Interviewer: The target is a helix-turn-helix domain from Veillonella.

Its sequence is MECRTYGVPEVAQILGISQKSVYKMADEQIIHRLPHVPKVKFNQKEIDALCGIKDEFNVWNYRAIKADNEKLKKENQKLKELIKKATAELLLMSSGLVEE

The starting design, an 87-residue minibinder, is SLRRELRREIRALQRTIRRYVRLVNGYARGAGQLNSRVENDDSLSNGQLRAILATKEHWGRKARVLVRLRDATRAEYHAAKRALAAA

Structure prediction before any mutation:
């Protein structure tokens, strides 16, 4: 049987994304354009399998968002510790002063 | 008289020392009032926390200068008291 292919418009429709996003996915190696073909084409089985694992693609985006959230959480914890230190330094200066 | 002038100087130095101490205590109170919110308010953004830190660091820099000025003024106060005791 012949290997079937999709063009960019077909991939965009199947995945529910813009044509620009299809080119970007190809550039990022998320999907693979066929080698030695003059037009941008994709293997049908790859695109159909990706459509069938669309929830896994959304999990990948979720992982990126979760990683950003963990980074911000760590930064906020560090900021809270620095704020506590700055306050403690001021309180120590204040507690050591004697009025005349 | 010399004694009267020294007593006047001692009182002025005392007022100056008290002013510096009050300013440092004001910075410390302001910083302490923010502590409860920082610890208990998990809705504070990264930018809000950075602004709070910058403010407390600014107050810390001002307080350190005031402590140095208070220490120098206190040295003058004790010198004036010694001079009064010798007069």
């Amino acid at each position: 049987m012949e290997c079937r292919t999709y063009g960019v418009p077909e991939v965009a429709q199947i995945l529910g994304i813009s044509q620009k996003s299809v080119y970007k996915m190809a550039d990022e190696q998320i999907i693979h354009r066929l080698p030695h073909v003059p037009k941008v084409k994709f293997n049908q089985k790859e695109i159909d399998a990706l459509c069938g694992i669309k929830d896994e693609f959304n999990v990948w985006n979720y992982r990126a968002i979760k990683a950003d959230n963990e980074k911000l959480k760590k930064e906020n914890q560090k900021l809270k510790e620095l704020i506590k230190k700055a306050t403690a330094e001021l309180l120590l200066m204040s507690s050591g002063l004697v009025e005349e | 008289s010399l004694r009267r002038e020294l007593r006047r100087e001692i009182r002025a130095l005392q007022r100056t020392i008290r002013r510096y101490v009050r300013l440092v205590n004001g910075y410390a109170r302001g910083a302490g009032q923010l502590n409860s919110r920082v610890e208990n308010d998990d809705s504070l953004s990264n930018g809000q926390l950075r602004a709070i830190l910058a403010t407390k660091e600014h107050w810390g820099r001002k307080a350190r200068v005031l402590v140095r000025l208070r220490d120098a003024t206190r040295a003058e106060y004790h010198a004036a008291k010694r001079a009064l005791a010798a007069a």

Where does it sit?

Designer: Its two helices lie along the target's C-terminal helix and tail, from about E75 to E100. All structures and outcomes here are computed predictions, not measurements. Each mutant is compared with the template, the best design so far.

Interviewer: What does A63V do to the binder?

Designer: It is predicted to impair binding. A63, on the second helix, rests against target M93, and with valine the complex cannot be modelled confidently. The spot may be too tight for a branched side chain.

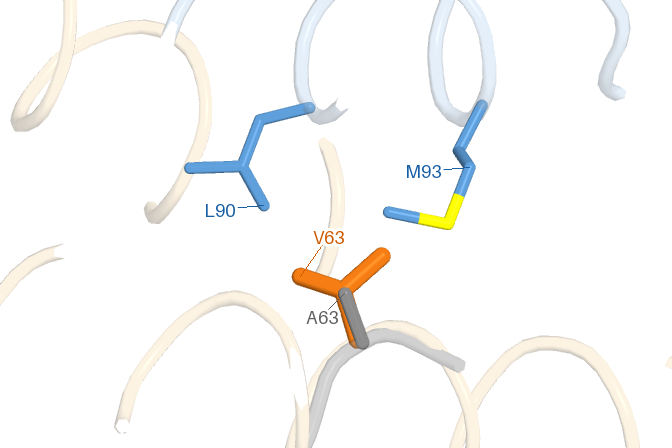
A63V near target L90 and M93, with the old side chain gray, the new one orange and target residues blue. In every panel, a dashed line is a polar contact in that particular model; the text counts only contacts that most of the models share.

Interviewer: And Q14R/N35L, on the first helix?

Designer: Predicted binding is unchanged. Arginine lies against target E100 as glutamine does. Leucine gives up N35's hydrogen bond to target T87 but packs against T87 and K84, perhaps an even trade. The template stays.

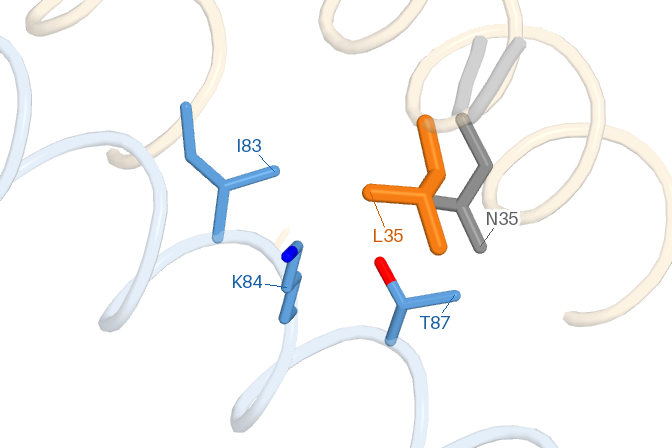
N35L beside target I83, K84 and T87.

Interviewer: How does L49Q fare?

Designer: The modelled interaction gets much weaker. L49, on the second helix, nestles among target N76, L79, K80 and I83, whereas the mutant has no reliable placement. A polar amide probably suits this largely hydrophobic patch poorly.

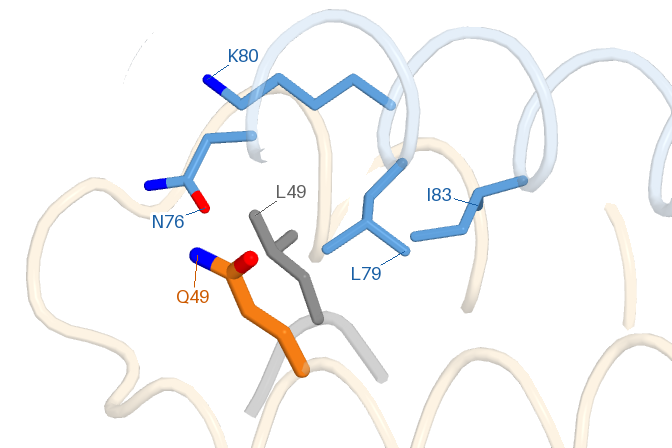
L49Q laid onto the earlier pose, with target N76, L79, K80 and I83.

Interviewer: What about V24I/A28Q?

Designer: It is predicted to bind far worse, and its pose is uncertain. On the first helix, V24 meets target M93, S94 and L97, while A28 meets L90 and L91. Both replacements are larger, so crowding is plausible, though either could be responsible.

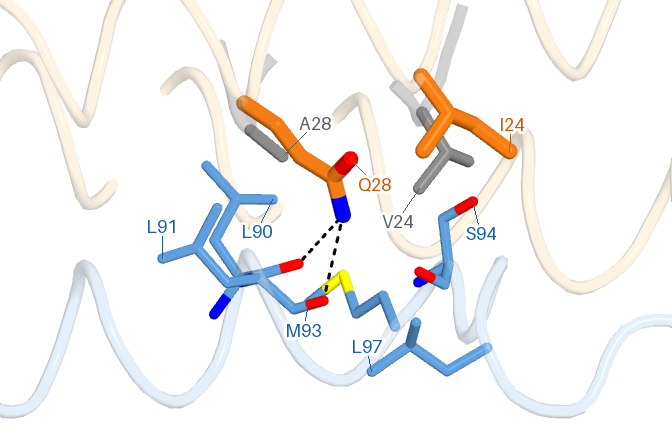
V24I and A28Q with target L90, L91, M93, S94 and L97.

Interviewer: And W59I?

Designer: It underperforms in silico. The second-helix tryptophan only grazes target L90, while isoleucine packs against it. That closer contact does not explain the loss.

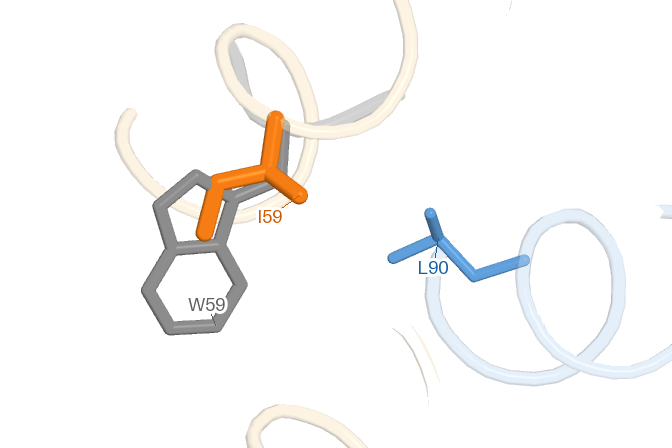
W59I beside target L90.

Interviewer: What happens with E39Q/V67F?

Designer: Predicted binding is reduced, with no trustworthy pose. Glutamine lacks the charge for E39's salt bridge to target K84, and phenylalanine may be too bulky where V67 meets target L97. The effects cannot be separated.

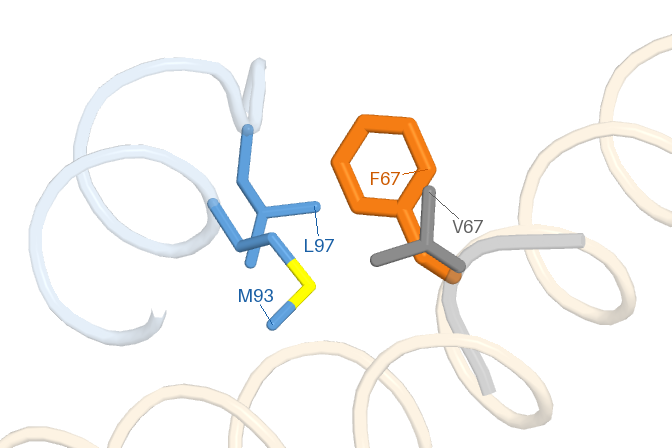
V67F near target M93 and L97.

Interviewer: How about V21I/Y77R?

Designer: The modelled interaction is about as strong as before, so neither change is kept. Isoleucine preserves valine's packing on target L97 and E99. Arginine, like tyrosine, lies against target E100 and adds a salt bridge, without a net benefit.

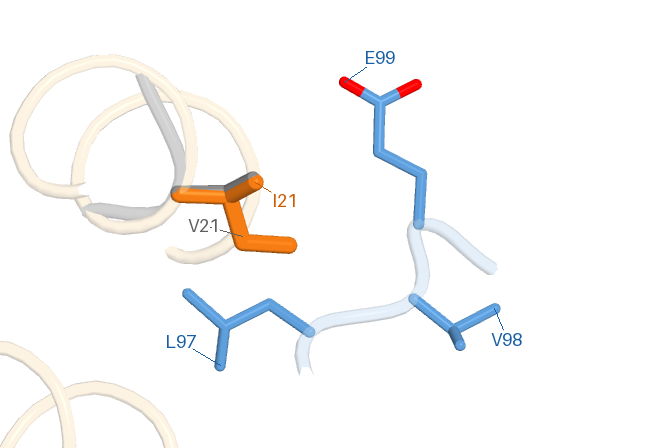
V21I beside target L97, V98 and E99.

Interviewer: And R18Q/R50I?

Designer: This mutant is predicted to bind worse. In the template, R18 packs on target E99 and hydrogen-bonds to the E100 backbone, while R50 pairs with target E75 and touches L79. The mutant's placement is uncertain, but removing positive charge near these glutamates may be costly.

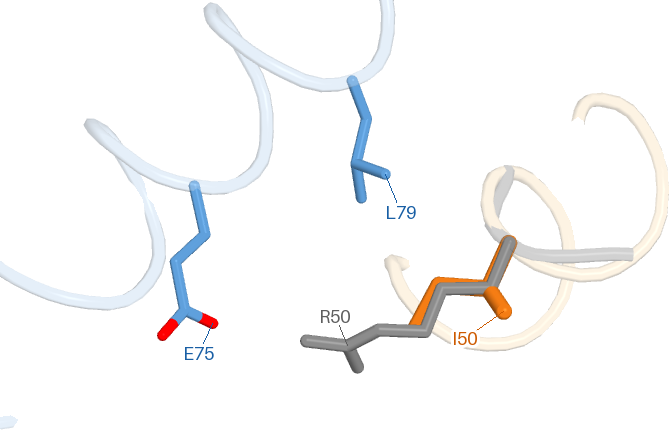
R50I near target E75 and L79.

Interviewer: What does R70W/H78R do?

Designer: It is predicted to improve binding and becomes the template. Late in the second helix, tryptophan retains R70's contact with target L97 and hydrogen bond to the V98 backbone, and also packs on V98. H78 skims target E100, while R78 makes no lasting contact.

Elsewhere, binder I17 gains contact with target E99, R74 with V98, and K56 with the I83 backbone, though binder D42 loses its salt bridge to K80. A broad ring covering the hydrophobic tail residues is a plausible explanation, but neither change is tested alone.

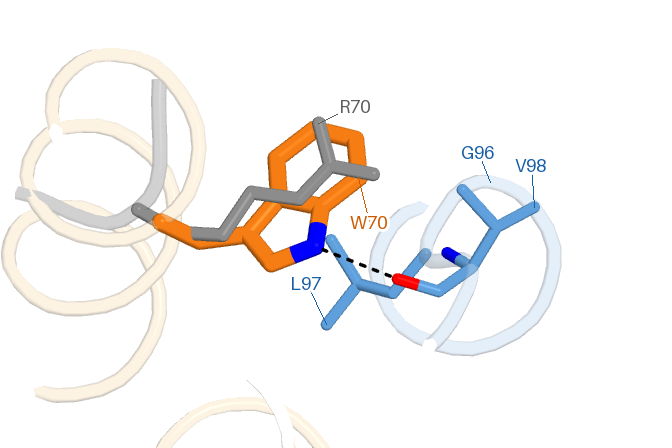
R70W with target G96, L97 and V98.

Interviewer: What about G47E?

Designer: It outperforms the template in silico and is carried forward. Neither residue at 47 holds a contact with the target, but neighbouring N46 gains a hydrogen bond to the target's L72 backbone and packs on E75 and N76. Replacing flexible glycine may steady the start of the second helix.

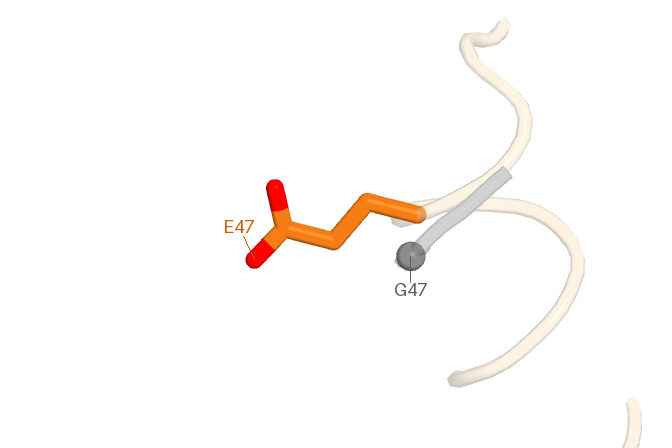
G47E, with no target residue close enough to draw.

Interviewer: And N25V/G60A?

Designer: Predicted binding is sharply reduced. Valine loses N25's hydrogen bond to target S94, only brushing S94 and V98. Alanine, like G60, lightly touches target L90 and M93, and also E89. The pose shifts, pulling binder Q14 and I17 off the acidic tail. The lost bond or the added methyl could be responsible.

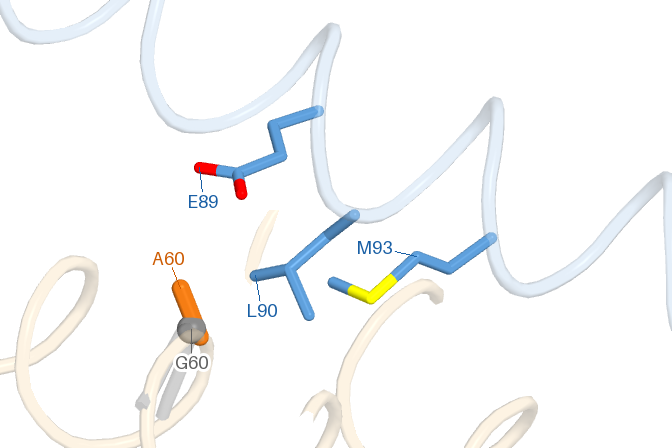
G60A near target E89, L90 and M93.

Interviewer: How does G32L fare?

Designer: It leaves predicted binding essentially unchanged and is not kept. This first-helix glycine hardly reaches target T87, while leucine packs on T87 and L91. There seems to be room here, but filling it brings no clear gain.

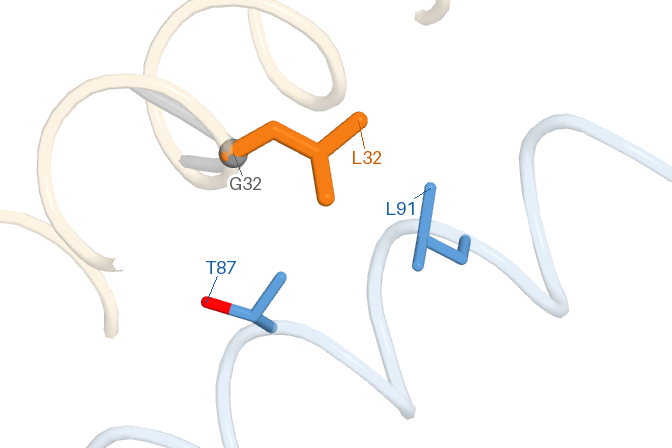
G32L beside target T87 and L91.

Interviewer: What about V38W?

Designer: It is predicted to impair binding severely. V38, late in the first helix, sits against target K80 and I83. Tryptophan instead meets target I65 and N69 in a shifted pose, and binder A31 and N35 lose T87. The ring probably cannot fit valine's space.

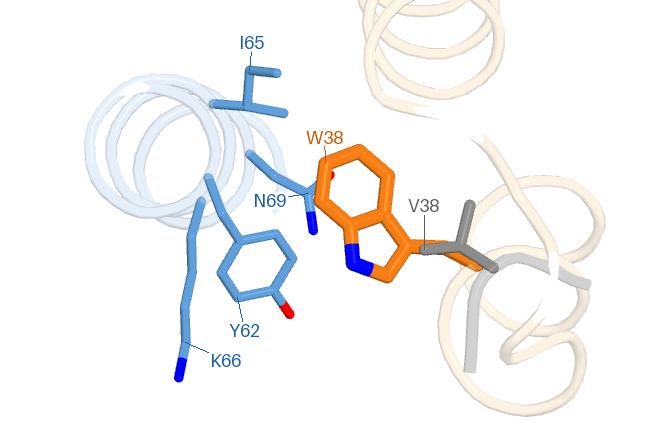
V38W with target Y62, I65, K66 and N69, the old binder laid onto the new pose.

Interviewer: And Y27R?

Designer: The modelled interaction weakens greatly. Y27, on the first helix, only brushes target L90, yet arginine makes no stable contact and the binder docks differently. So light a contact hardly explains this; the ring might help support the binder's own fold.

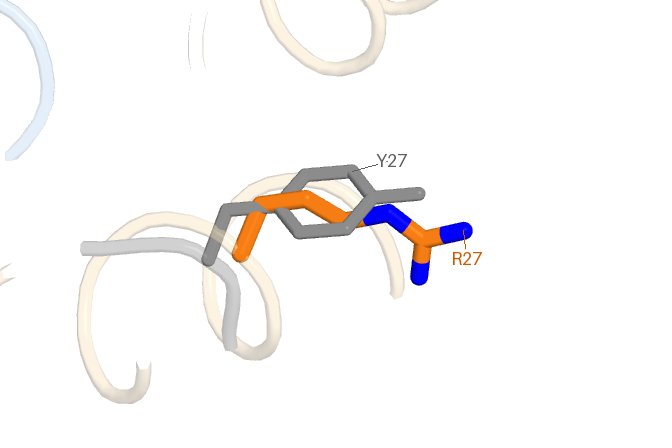
Y27R, with the old binder laid onto the new pose and no target residue close enough to draw.

Interviewer: What happens with N25Y/N46Q?

Designer: It underperforms badly in silico. In the template, N25 hydrogen-bonds to target S94, and N46 to N76 and the L72 backbone. The mutant adopts another pose, with Y25 on target I83 and Q46 at target N58 and I65. The short amides may help set the alignment, though neither change is isolated.

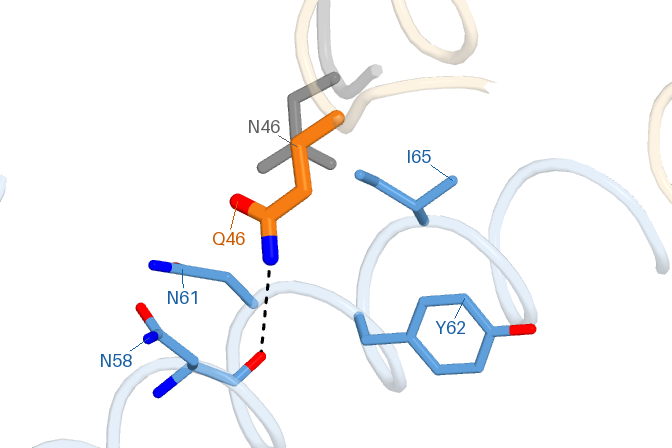
N46Q with target N58, N61, Y62 and I65, the old binder laid onto the new pose.

Interviewer: How about L53K/A63R?

Designer: It is predicted to bind much worse, without a dependable pose. L53 packs on target L82 and I83, and A63 on M93. Both changes put long, charged side chains against hydrophobic surface, a likely mismatch.

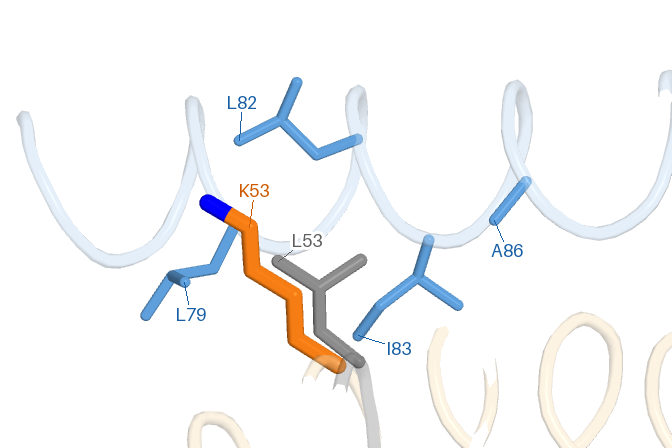
L53K laid onto the earlier pose, with target L79, L82, I83 and A86.

Interviewer: And Q14L/G60S?

Designer: Predicted binding falls steeply. The binder docks elsewhere: position 14 moves from target E100 to M93, and position 60 leaves L90 and M93 to hydrogen-bond with E75. Both mutants that enlarge G60 move the binder, suggesting limited room, but each carries another change.

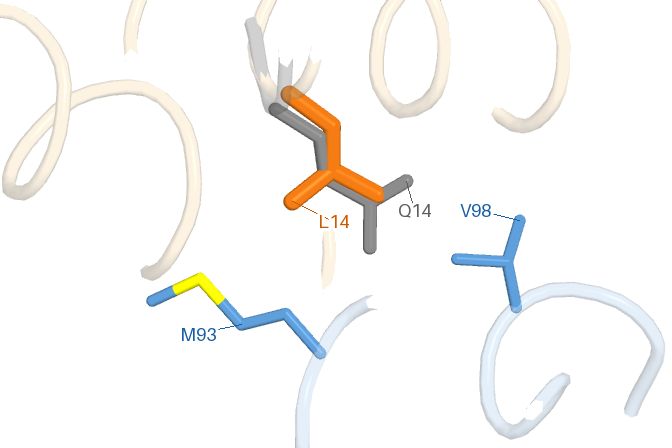
Q14L with target M93 and V98, the old binder laid onto the new pose.

Interviewer: What does N46M/R74Q do?

Designer: The modelled interaction gets weaker. Methionine keeps N46's packing on target E75, N76 and L79 but loses its hydrogen bonds. Glutamine replaces R74's salt bridge to target E100 with hydrogen bonds to E100 and the V98 backbone. Binder A28 gains contact with target L90, which apparently does not offset the losses.

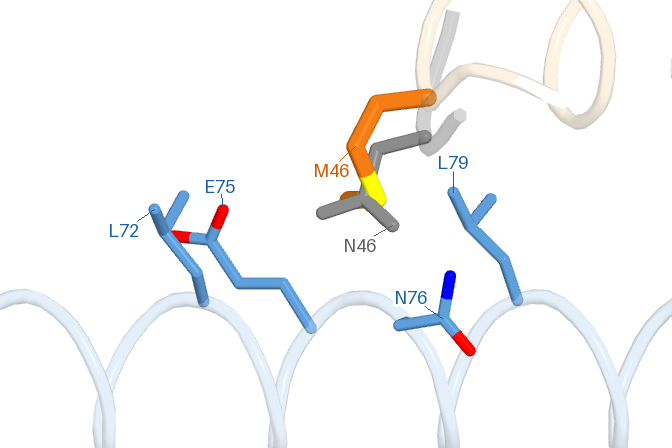
N46M among target L72, E75, N76 and L79.

Interviewer: And L23R/K56I?

Designer: Predicted binding is improved, and both changes are kept. Position 23 has no steady target contact either way. K56 packs on target I83 and A86 and hydrogen-bonds to T87 and the I83 backbone; isoleucine simply packs on A86. Binder N35 trades its hydrogen bond to T87 for packing on I83, A28 gains contact with L91, and D42 regains its salt bridge to K80. Removing a charge from this hydrophobic stretch may help, although L23R could also contribute.

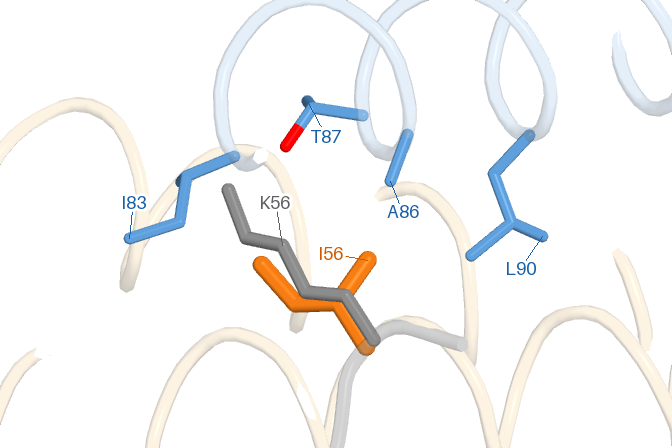
K56I near target I83, A86, T87 and L90.

Interviewer: Which design is best overall?

Designer: The one carrying L23R/G47E/K56I/R70W/H78R, which is predicted to bind far better than the start and has a confidently modelled interface.

Its sequence is SLRRELRREIRALQRTIRRYVRRVNGYARGAGQLNSRVENDDSLSNEQLRAILATIEHWGRKARVLVRLWDATRAEYRAAKRALAAA

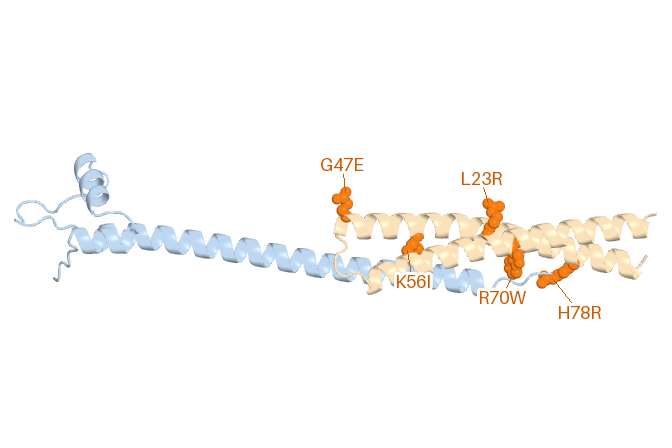
The final complex, target pale blue and binder pale orange, with side chains that differ from the start as orange spheres.

Interviewer: So what does this target want from a binder?

Designer: The predictions favor a close hydrophobic fit along its helix. Binder L49, I52, L53 and V38 surround target I83, I56 meets A86, and Y27 and A28 cover L90. Compact V24, A63 and V67 fit around target M93 and L97, with aromatic W70 over L97 and V98.

Around that core, they favor short hydrogen-bonding side chains, N25 for target S94 and N46 for N76, and complementary charges: R50 for target E75, D42 for K80, and R18 and R74 for the acidic tail. Glutamate is preferred to glycine at binder position 47. Many of these preferences rest on paired changes, so they are tentative.

The predictions argue against a polar residue at binder position 49, extra bulk at 38 or 63, and replacing the aromatics at 27 and 59 with arginine and isoleucine, respectively. Less certainly, they disfavor charge at 53 and enlarging 24, 28, 60 or 67.